We start with a 70-residue minibinder that lays two helices against a mostly helical face of its target, a KaiC-like domain-containing protein from Haloferax. Aromatic side chains from both helices do much of the packing, with charged and polar contacts around them.

Here is the target: MDRLGSEELQTVLVLDGGVSAPTGGLVNGSNVRLIALDFSPRGTETPTEWGRRLGFEPSALAVVTTDARSVDSFDAEMIQQVRSPADLTGIGVEATKLLDTWGEETAATPCVVLDSLTVLFQYTQLQPLYQFLHALTTRIANIGGYGIAFLDPLTQDQQTVRSIASLFDATAERTDGDEWQIRPR

And here is the starting binder: SEEEERLLELLYIREFLQDAVESVAGADVETKKFMREFLEDMIKFHPDAKDIIEYFIKEVDKLIEEKEKQ

Backbone model:
């Protein structure tokens, strides 16, 4: 059982400034399908790259990106393109399509991974982003899926971090290397 | 077909907007008003879904009115 499932959590905000997306120990590829909303910084490990490293088969990976040609077609089952990280509606629509396809018609649990809010804050403001996340986490909760979003807490003031965190079941912070300290709300 | 893809796209816009409105059904009036603004801005990115988006703006307006009566 994935750690999120075993702790009875659906959505987690990961507060981490690391250059790799360390979802190891939160979910695994044996009973989860990963839906990556990939806006990771250039030069960092992308969600499809670390998903494959953590044992997700290509048939268990889907990606939403602004540059579909940057994704190796052998690394993901579905690759969806949006025009811009600023098009929160487009991102939400593509995530909803994938959640519908995988959340209700398969035995595996869908997990949306947003990598990262740190990057999205370069294109949009707190209020639109809050509303987008509110809609997304509500959908995830309704279908019994998982959601993970990454935010470097040092890039936003404390009130902004708390506002975003209020939409998630828990926060997670990296401790002792690759381990996670999870704090339920 | 192209028409089938267009209809499917509109279906998922509607589903996402339903999720958005549901997400604020229990929220305070200020949060509902921010959702209304979010929906209005969405028209810029999806002008051909304007009628659908305006339907959901009206749904948010109903939620605001109901909350203000409490």
């Amino acid at each position: 059982m994935d750690r999120l499932g075993s702790e009875e959590l659906q959505t987690v905000l990961v507060l981490d400034g690391g250059v790799s997306a360390p979802t190891g120990g939160l979910v695994n590829g044996s009973n989860v399908r990963l839906i990556a909303l990939d806006f990771s910084p250039r030069g960092t490990e992308t969600p499809t790259e670390w998903g494959r490293r953590l044992g997700f088969e290509p048939s268990a990976l889907a990606v939403v990106t602004t540059d579909a040609r940057s994704v190796d077609s052998f690394d993901a089952e579905m690759i969806q393109q949006v025009r811009s990280p600023a098009d929160l509606t487009g991102i939400g629509v593509e995530a909803t399509k994938l959640l519908d396809t995988w959340g209700e018609e398969t035995a595996a649990t869908p997990c949306v991974v947003l990598d990262s809010l740190t990057v999205l804050f370069q294109y949009t403001q707190l209020q639109p982003l809050y509303q987008f996340l509110h809609a997304l986490t509500t959908r995830i909760a309704n279908i019994g899926g998982y959601g993970i979003a990454f935010l470097d807490p040092l890039t936003q003031d404390q009130q902004t971090v708390r506002s975003i965190a209020s939409l998630f079941d828990a926060t997670a912070e990296r401790t002792d290397g690759d381990e996670w300290q999870i704090r339920p709300r | 077909s192209e028409e089938e893809e267009r209809l499917l796209e509109l279906l998922y816009i509607r589903e996402f907007l339903q999720d958005a409105v549901e997400s604020v059904a229990g929220a305070d009036v200020e949060t509902k008003k921010f959702m209304r603004e979010f929906l209005e801005d969405m028209i810029k990115f999806h002008p051909d879904a304007k009628d659908i988006i305006e339907y959901f703006i009206k749904e948010v307006d109903k939620l605001i009115e109901e909350k203000e009566k409490q």

Every structure and every change in binding we discuss is computed, and none is measured in the lab. Replacements are always in the binder, and residues numbered above 70 belong to the target. Each candidate is built on the best design so far, which we call the baseline.

If E9L, F38L and M42L are made together, predicted binding is far poorer. In the baseline, E9 forms a salt bridge with target K97, F38 nestles among L88, P128, Q131 and F132, and M42 rests on T89. The candidate cannot be placed reliably on the target, and we cannot tell which leucine is responsible.

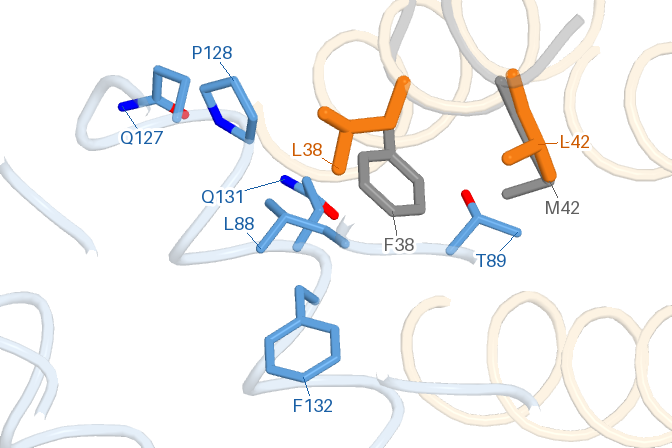
F38L and M42L are overlaid on the earlier pose near target L88, T89 and F132, with old side chains gray, new ones orange and target residues blue. Only one of the repeated predictions is pictured each time, with dashes for its possible hydrogen bonds; the text counts only contacts that most of the models share.

The S23A form is predicted to perform better than the baseline, and we keep it. Both residues touch target H134 and T138 and make a backbone hydrogen bond to H134, so the contacts don't explain the gain. Perhaps a small side chain that favors helix suits this spot.

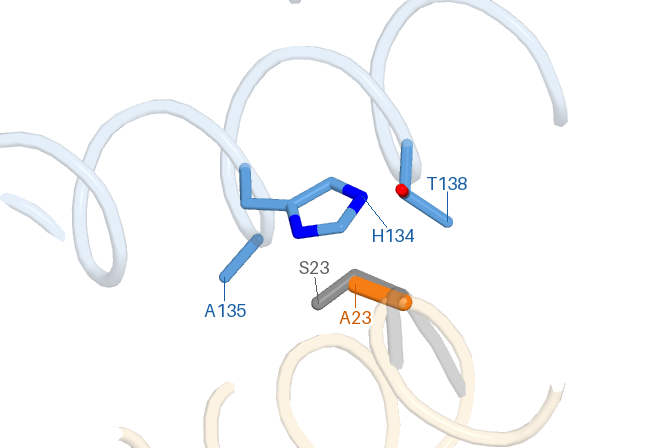
S23A is shown beside target H134, A135 and T138.

Swapped into the baseline, F16Q, E22N and F38W severely impair modelled binding. F16 had covered target T89, G92, F132 and A135, and E22 had hydrogen-bonded to N142; now no dependable pose emerges. A polar glutamine on that largely nonpolar patch could be to blame, as could crowding by tryptophan.

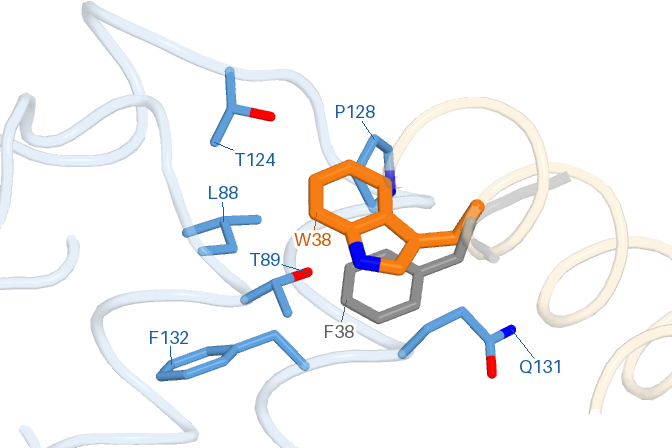
F38W is overlaid on the earlier pose near target L88, P128, Q131 and F132.

The variant with I13L and N34 in place of F34 (F34N) is a stronger predicted binder, and becomes the baseline. L13 still meets target V93, while N34 trades ring packing on Q127 and Q131 for a hydrogen bond to Q127. Elsewhere, F16 loses touch with T89, and F45 loses a backbone hydrogen bond to R83. An amide plausibly suits those glutamines, though either replacement could supply the gain.

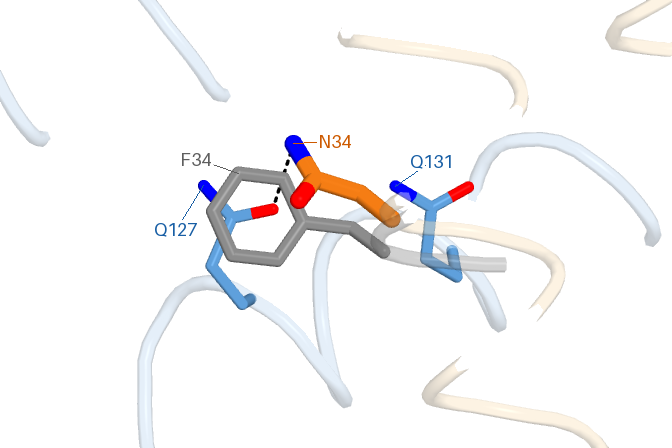
F34N is shown with target Q127 and Q131.

If we make A23L, M35H and F45K, binding is expected to be much poorer. The original residues lie against target H134, Q131 and the A86–D87 stretch, respectively. Leucine may be too big so close to H134, but without a trustworthy pose, that is a guess.

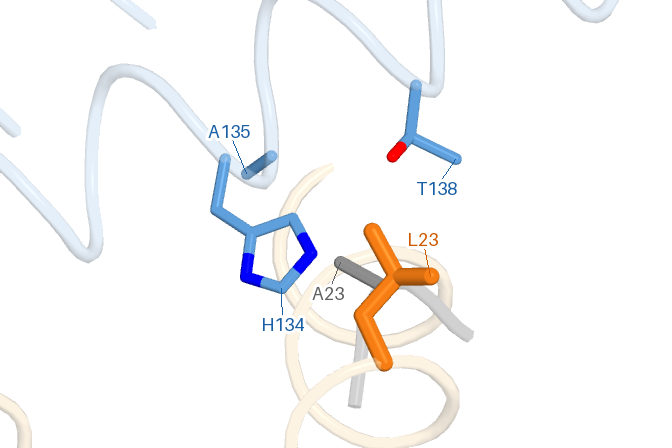
A23L is shown near target H134, A135 and T138.

The A23S form performs worse than the baseline in the prediction. Serine retains the backbone hydrogen bond to target H134 and even adds contact with T138, so again the contacts offer no explanation. We have now seen the preference for alanine in both directions, and A23 stays.

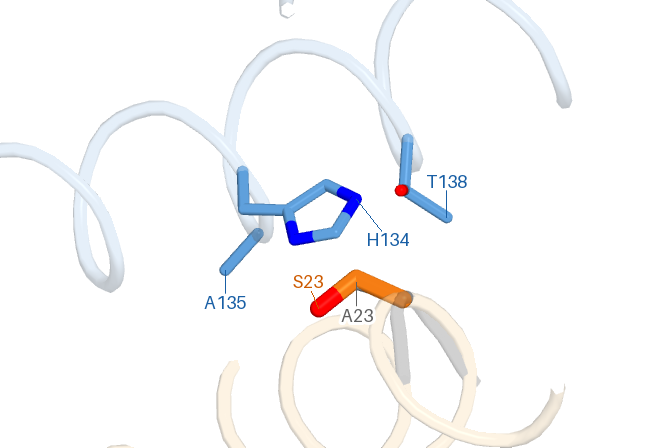
A23S appears beside target H134, A135 and T138.

Introduced alone, Y12Q sharply impairs predicted binding. The tyrosine, on the first helix, spreads across target T96, K97 and D100. Glutamine still hydrogen-bonds to D100 and adds a bond to the backbone of K97, but packs only against K97. The ring's broad surface apparently matters more than an extra hydrogen bond.

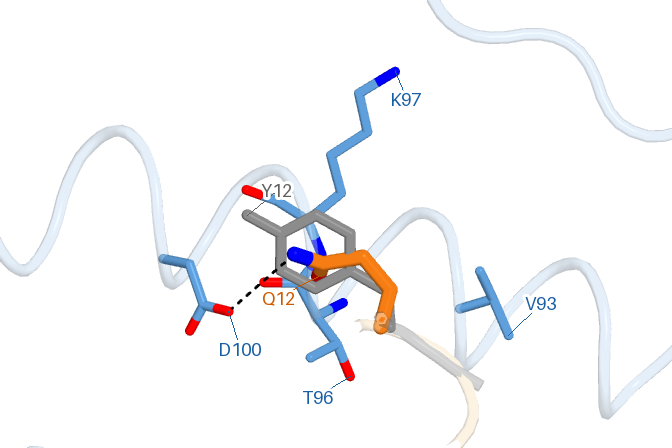
Y12Q is shown with target T96, K97 and D100.

The F45M variant, set against the baseline, is computed to be a stronger binder, so we carry it forward. At the end of the second helix, phenylalanine touched target A86 and D87, whereas methionine touches only D87. A flexible chain may fit more easily beside this target loop, though the contacts alone don't show why.

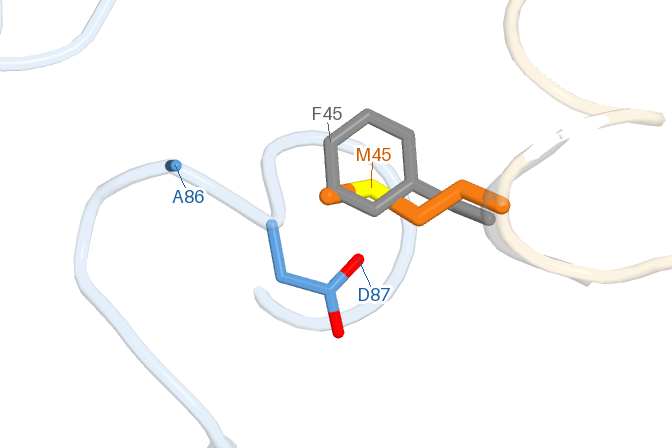
F45M appears next to target A86 and D87.

With E9M and E22R, we expect poorer binding from the prediction. M9 removes a negative charge near target E94 but only grazes V93. R22 gives up glutamate's packing on T138 and its hydrogen bond to N142, a loss that may outweigh any relief from repulsion.

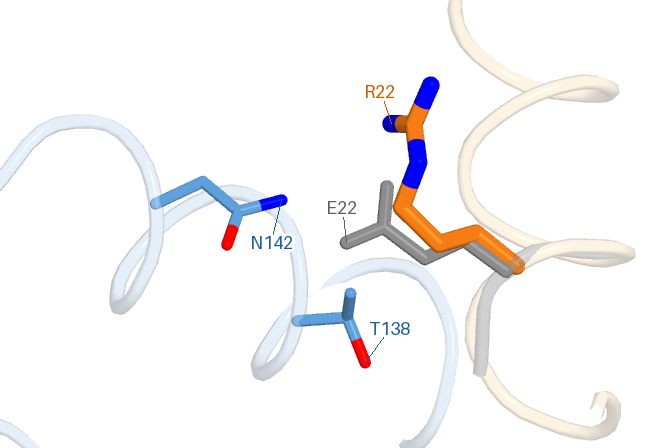
E22R is shown with target T138 and N142.

The form carrying E15W and F38V is modelled as performing worse than the baseline. W15 lies across target T96, D100 and R139, but forfeits the salt bridge to R139. The shorter V38 keeps P128 and Q131 and no longer reaches F132. Either loss could matter.

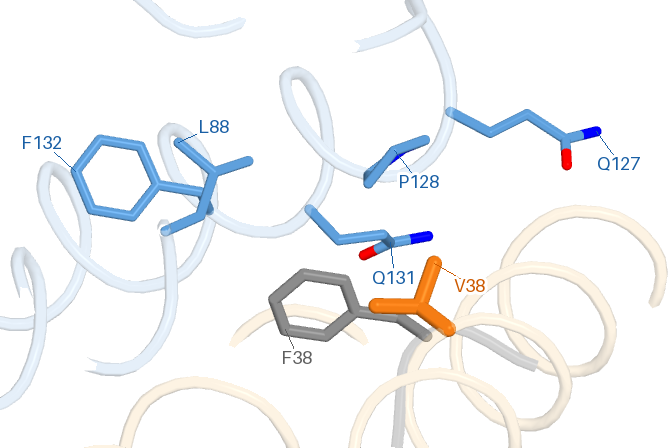
F38V is shown among target P128, Q131 and F132.

Swapped in together, L13F, E22D and F38L greatly weaken predicted binding. F13 adds target T89 to its contact with V93, but the other two replacements shrink their side chains. D22 loses hold of T138 and N142, and L38 retains only P128. The backbone hydrogen bond from A23 to H134 also goes, suggesting a broader shift in fit.

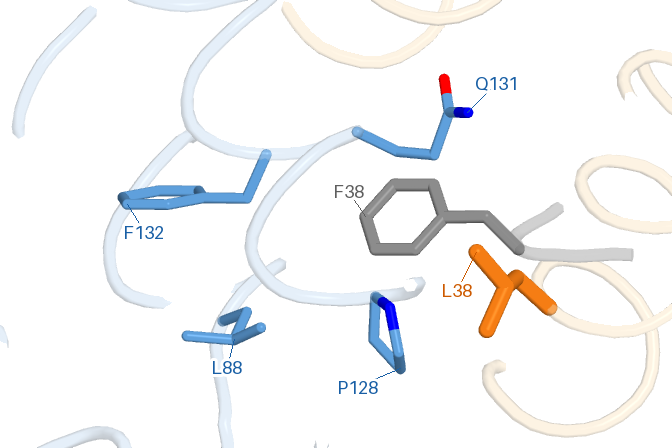
F38L appears near target L88, P128, Q131 and F132.

The variant with E9F, D19S and M42A is a stronger binder by prediction, and we adopt all three. F9 puts a nonpolar ring on target V93 and removes the like charge near E94. S19 still touches R139, without the salt bridge, and A42 still touches T89. Meanwhile A23 gains T138, N34 gains Q131 and F38 gains L88. Smaller side chains may let the helices settle closer, but no single replacement can take the credit.

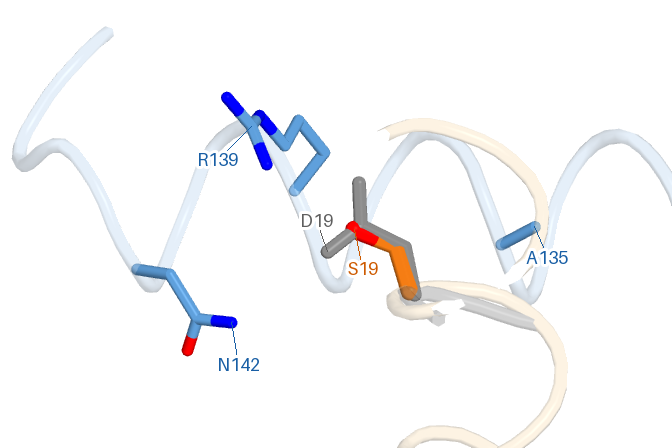
D19S is shown with target A135, R139 and N142.

If F16N and N34S are made, computed binding is far poorer, and the binder's placement becomes uncertain. F16 had been seated on target G92, F132 and A135, with N34 bonded to Q127. As with F16Q, a polar residue here accompanies the loss of a pose, which suggests the ring matters, although neither replacement came alone.

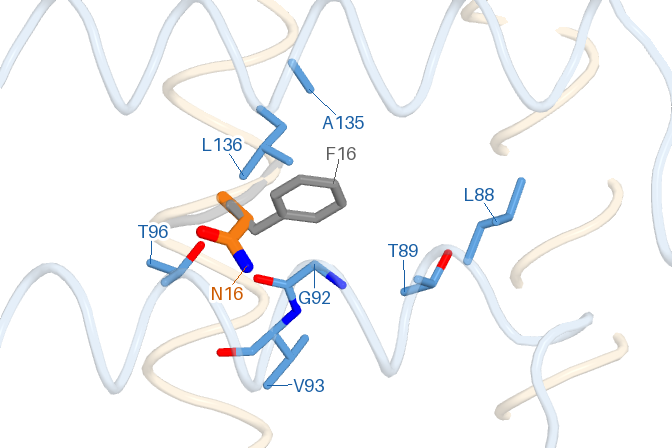
F16N is overlaid on the earlier pose near target G92, V93 and A135.

The form with F9V, E15Y and F38Y is predicted to perform much worse than the baseline. V9 scarcely reaches target V93, and Y15 meets T96 and R139 without a salt bridge. Y38 gains a hydrogen bond to T89 but leaves L88, while N34 loses its bond to Q127. The new contacts apparently fail to repay those losses.

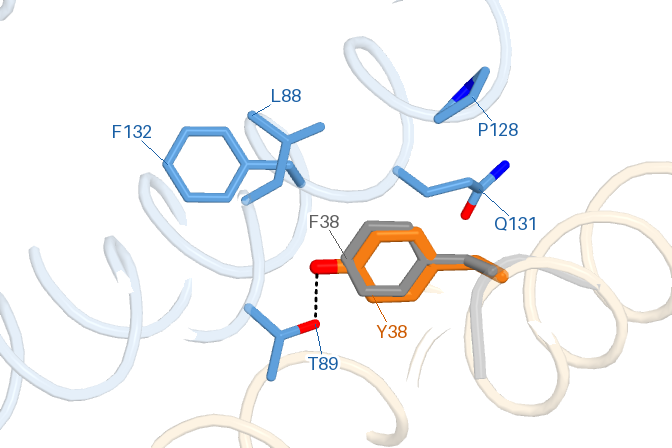
F38Y is shown among target L88, T89, P128 and F132.

Swapped into the baseline, M35S leaves predicted binding about the same. Methionine leans on target Q131 and serine only brushes it, so this contact probably contributes little. The baseline keeps M35.

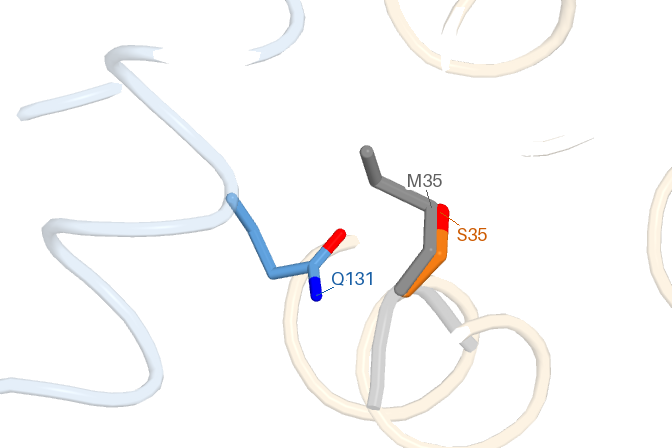
M35S appears beside target Q131.

The variant with Q18S, A23S and A42Q is modelled as a far weaker binder. Position 18 has no lasting target contact either way, S23 keeps alanine's contacts, and Q42 adds a hydrogen bond to T89, while N34 loses its bond to Q127. Serine at 23 has already been unfavorable alone, and the longer Q42 may add to the cost by nudging the second helix.

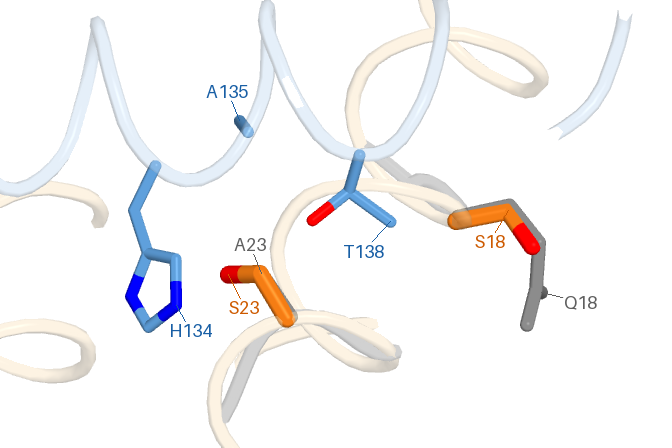
A23S and Q18S are shown with target H134, A135 and T138.

If Y12V, M35A and F38L are made, binding is expected to be poorer. V12 picks up target V93 but loses D100, while A35 and L38 keep their predecessors' partners. Elsewhere, A20 gains a backbone hydrogen bond to Q131, but the bonds from E22 to N142 and from N34 to Q127 disappear. Removing two rings may alter how the helices sit.

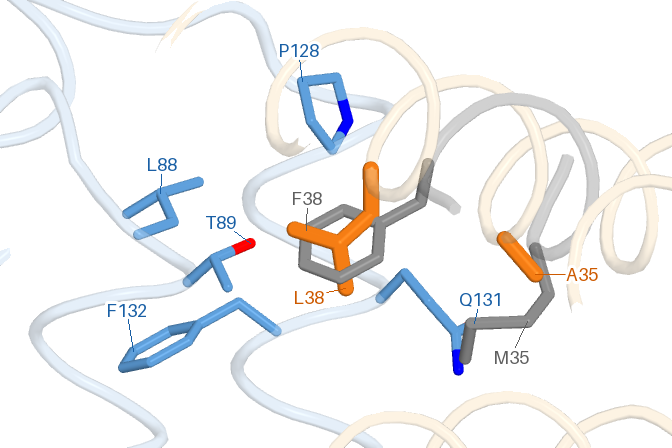
F38L and M35A appear near target L88, P128, Q131 and F132.

The best design overall therefore carries E9F, I13L, D19S, S23A, F34N, M42A and F45M. Its interface is modelled with confidence, and its predicted binding is far better than that of the starting design.

Here is its sequence: SEEEERLLFLLYLREFLQSAVEAVAGADVETKKNMREFLEDAIKMHPDAKDIIEYFIKEVDKLIEEKEKQ

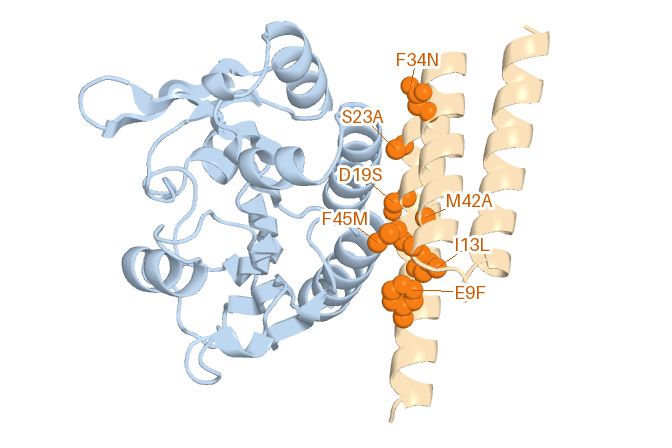
The whole complex shows the target in pale blue and the binder in pale orange, with side chains that differ from the start as orange spheres.

So what does this target want? The predictions favor aromatic packing from both helices: Y12 across target T96, K97 and D100, F16 on G92, F132 and A135, and F38 among L88, P128, Q131 and F132. The case is cleanest for Y12, since the other two changed only in combinations. They also favor nonpolar cover for target V93, here from F9 and L13.

Around that core, the predictions favor alanine at 23 and methionine at 45, each tested alone, and accommodate small residues at 19 and 42. The preferred design pairs E15 with target R139, E22 with N142, N34 with Q127 and H46 with D87, while position 35 appears tolerant.

The things to avoid, on these predictions, are serine at 23, glutamine at 12 and, less certainly, polar residues at 16, departures from phenylalanine at 38, and loss of the glutamates at 15 and 22. Above all, they argue against giving up broad ring packing for one more hydrogen bond.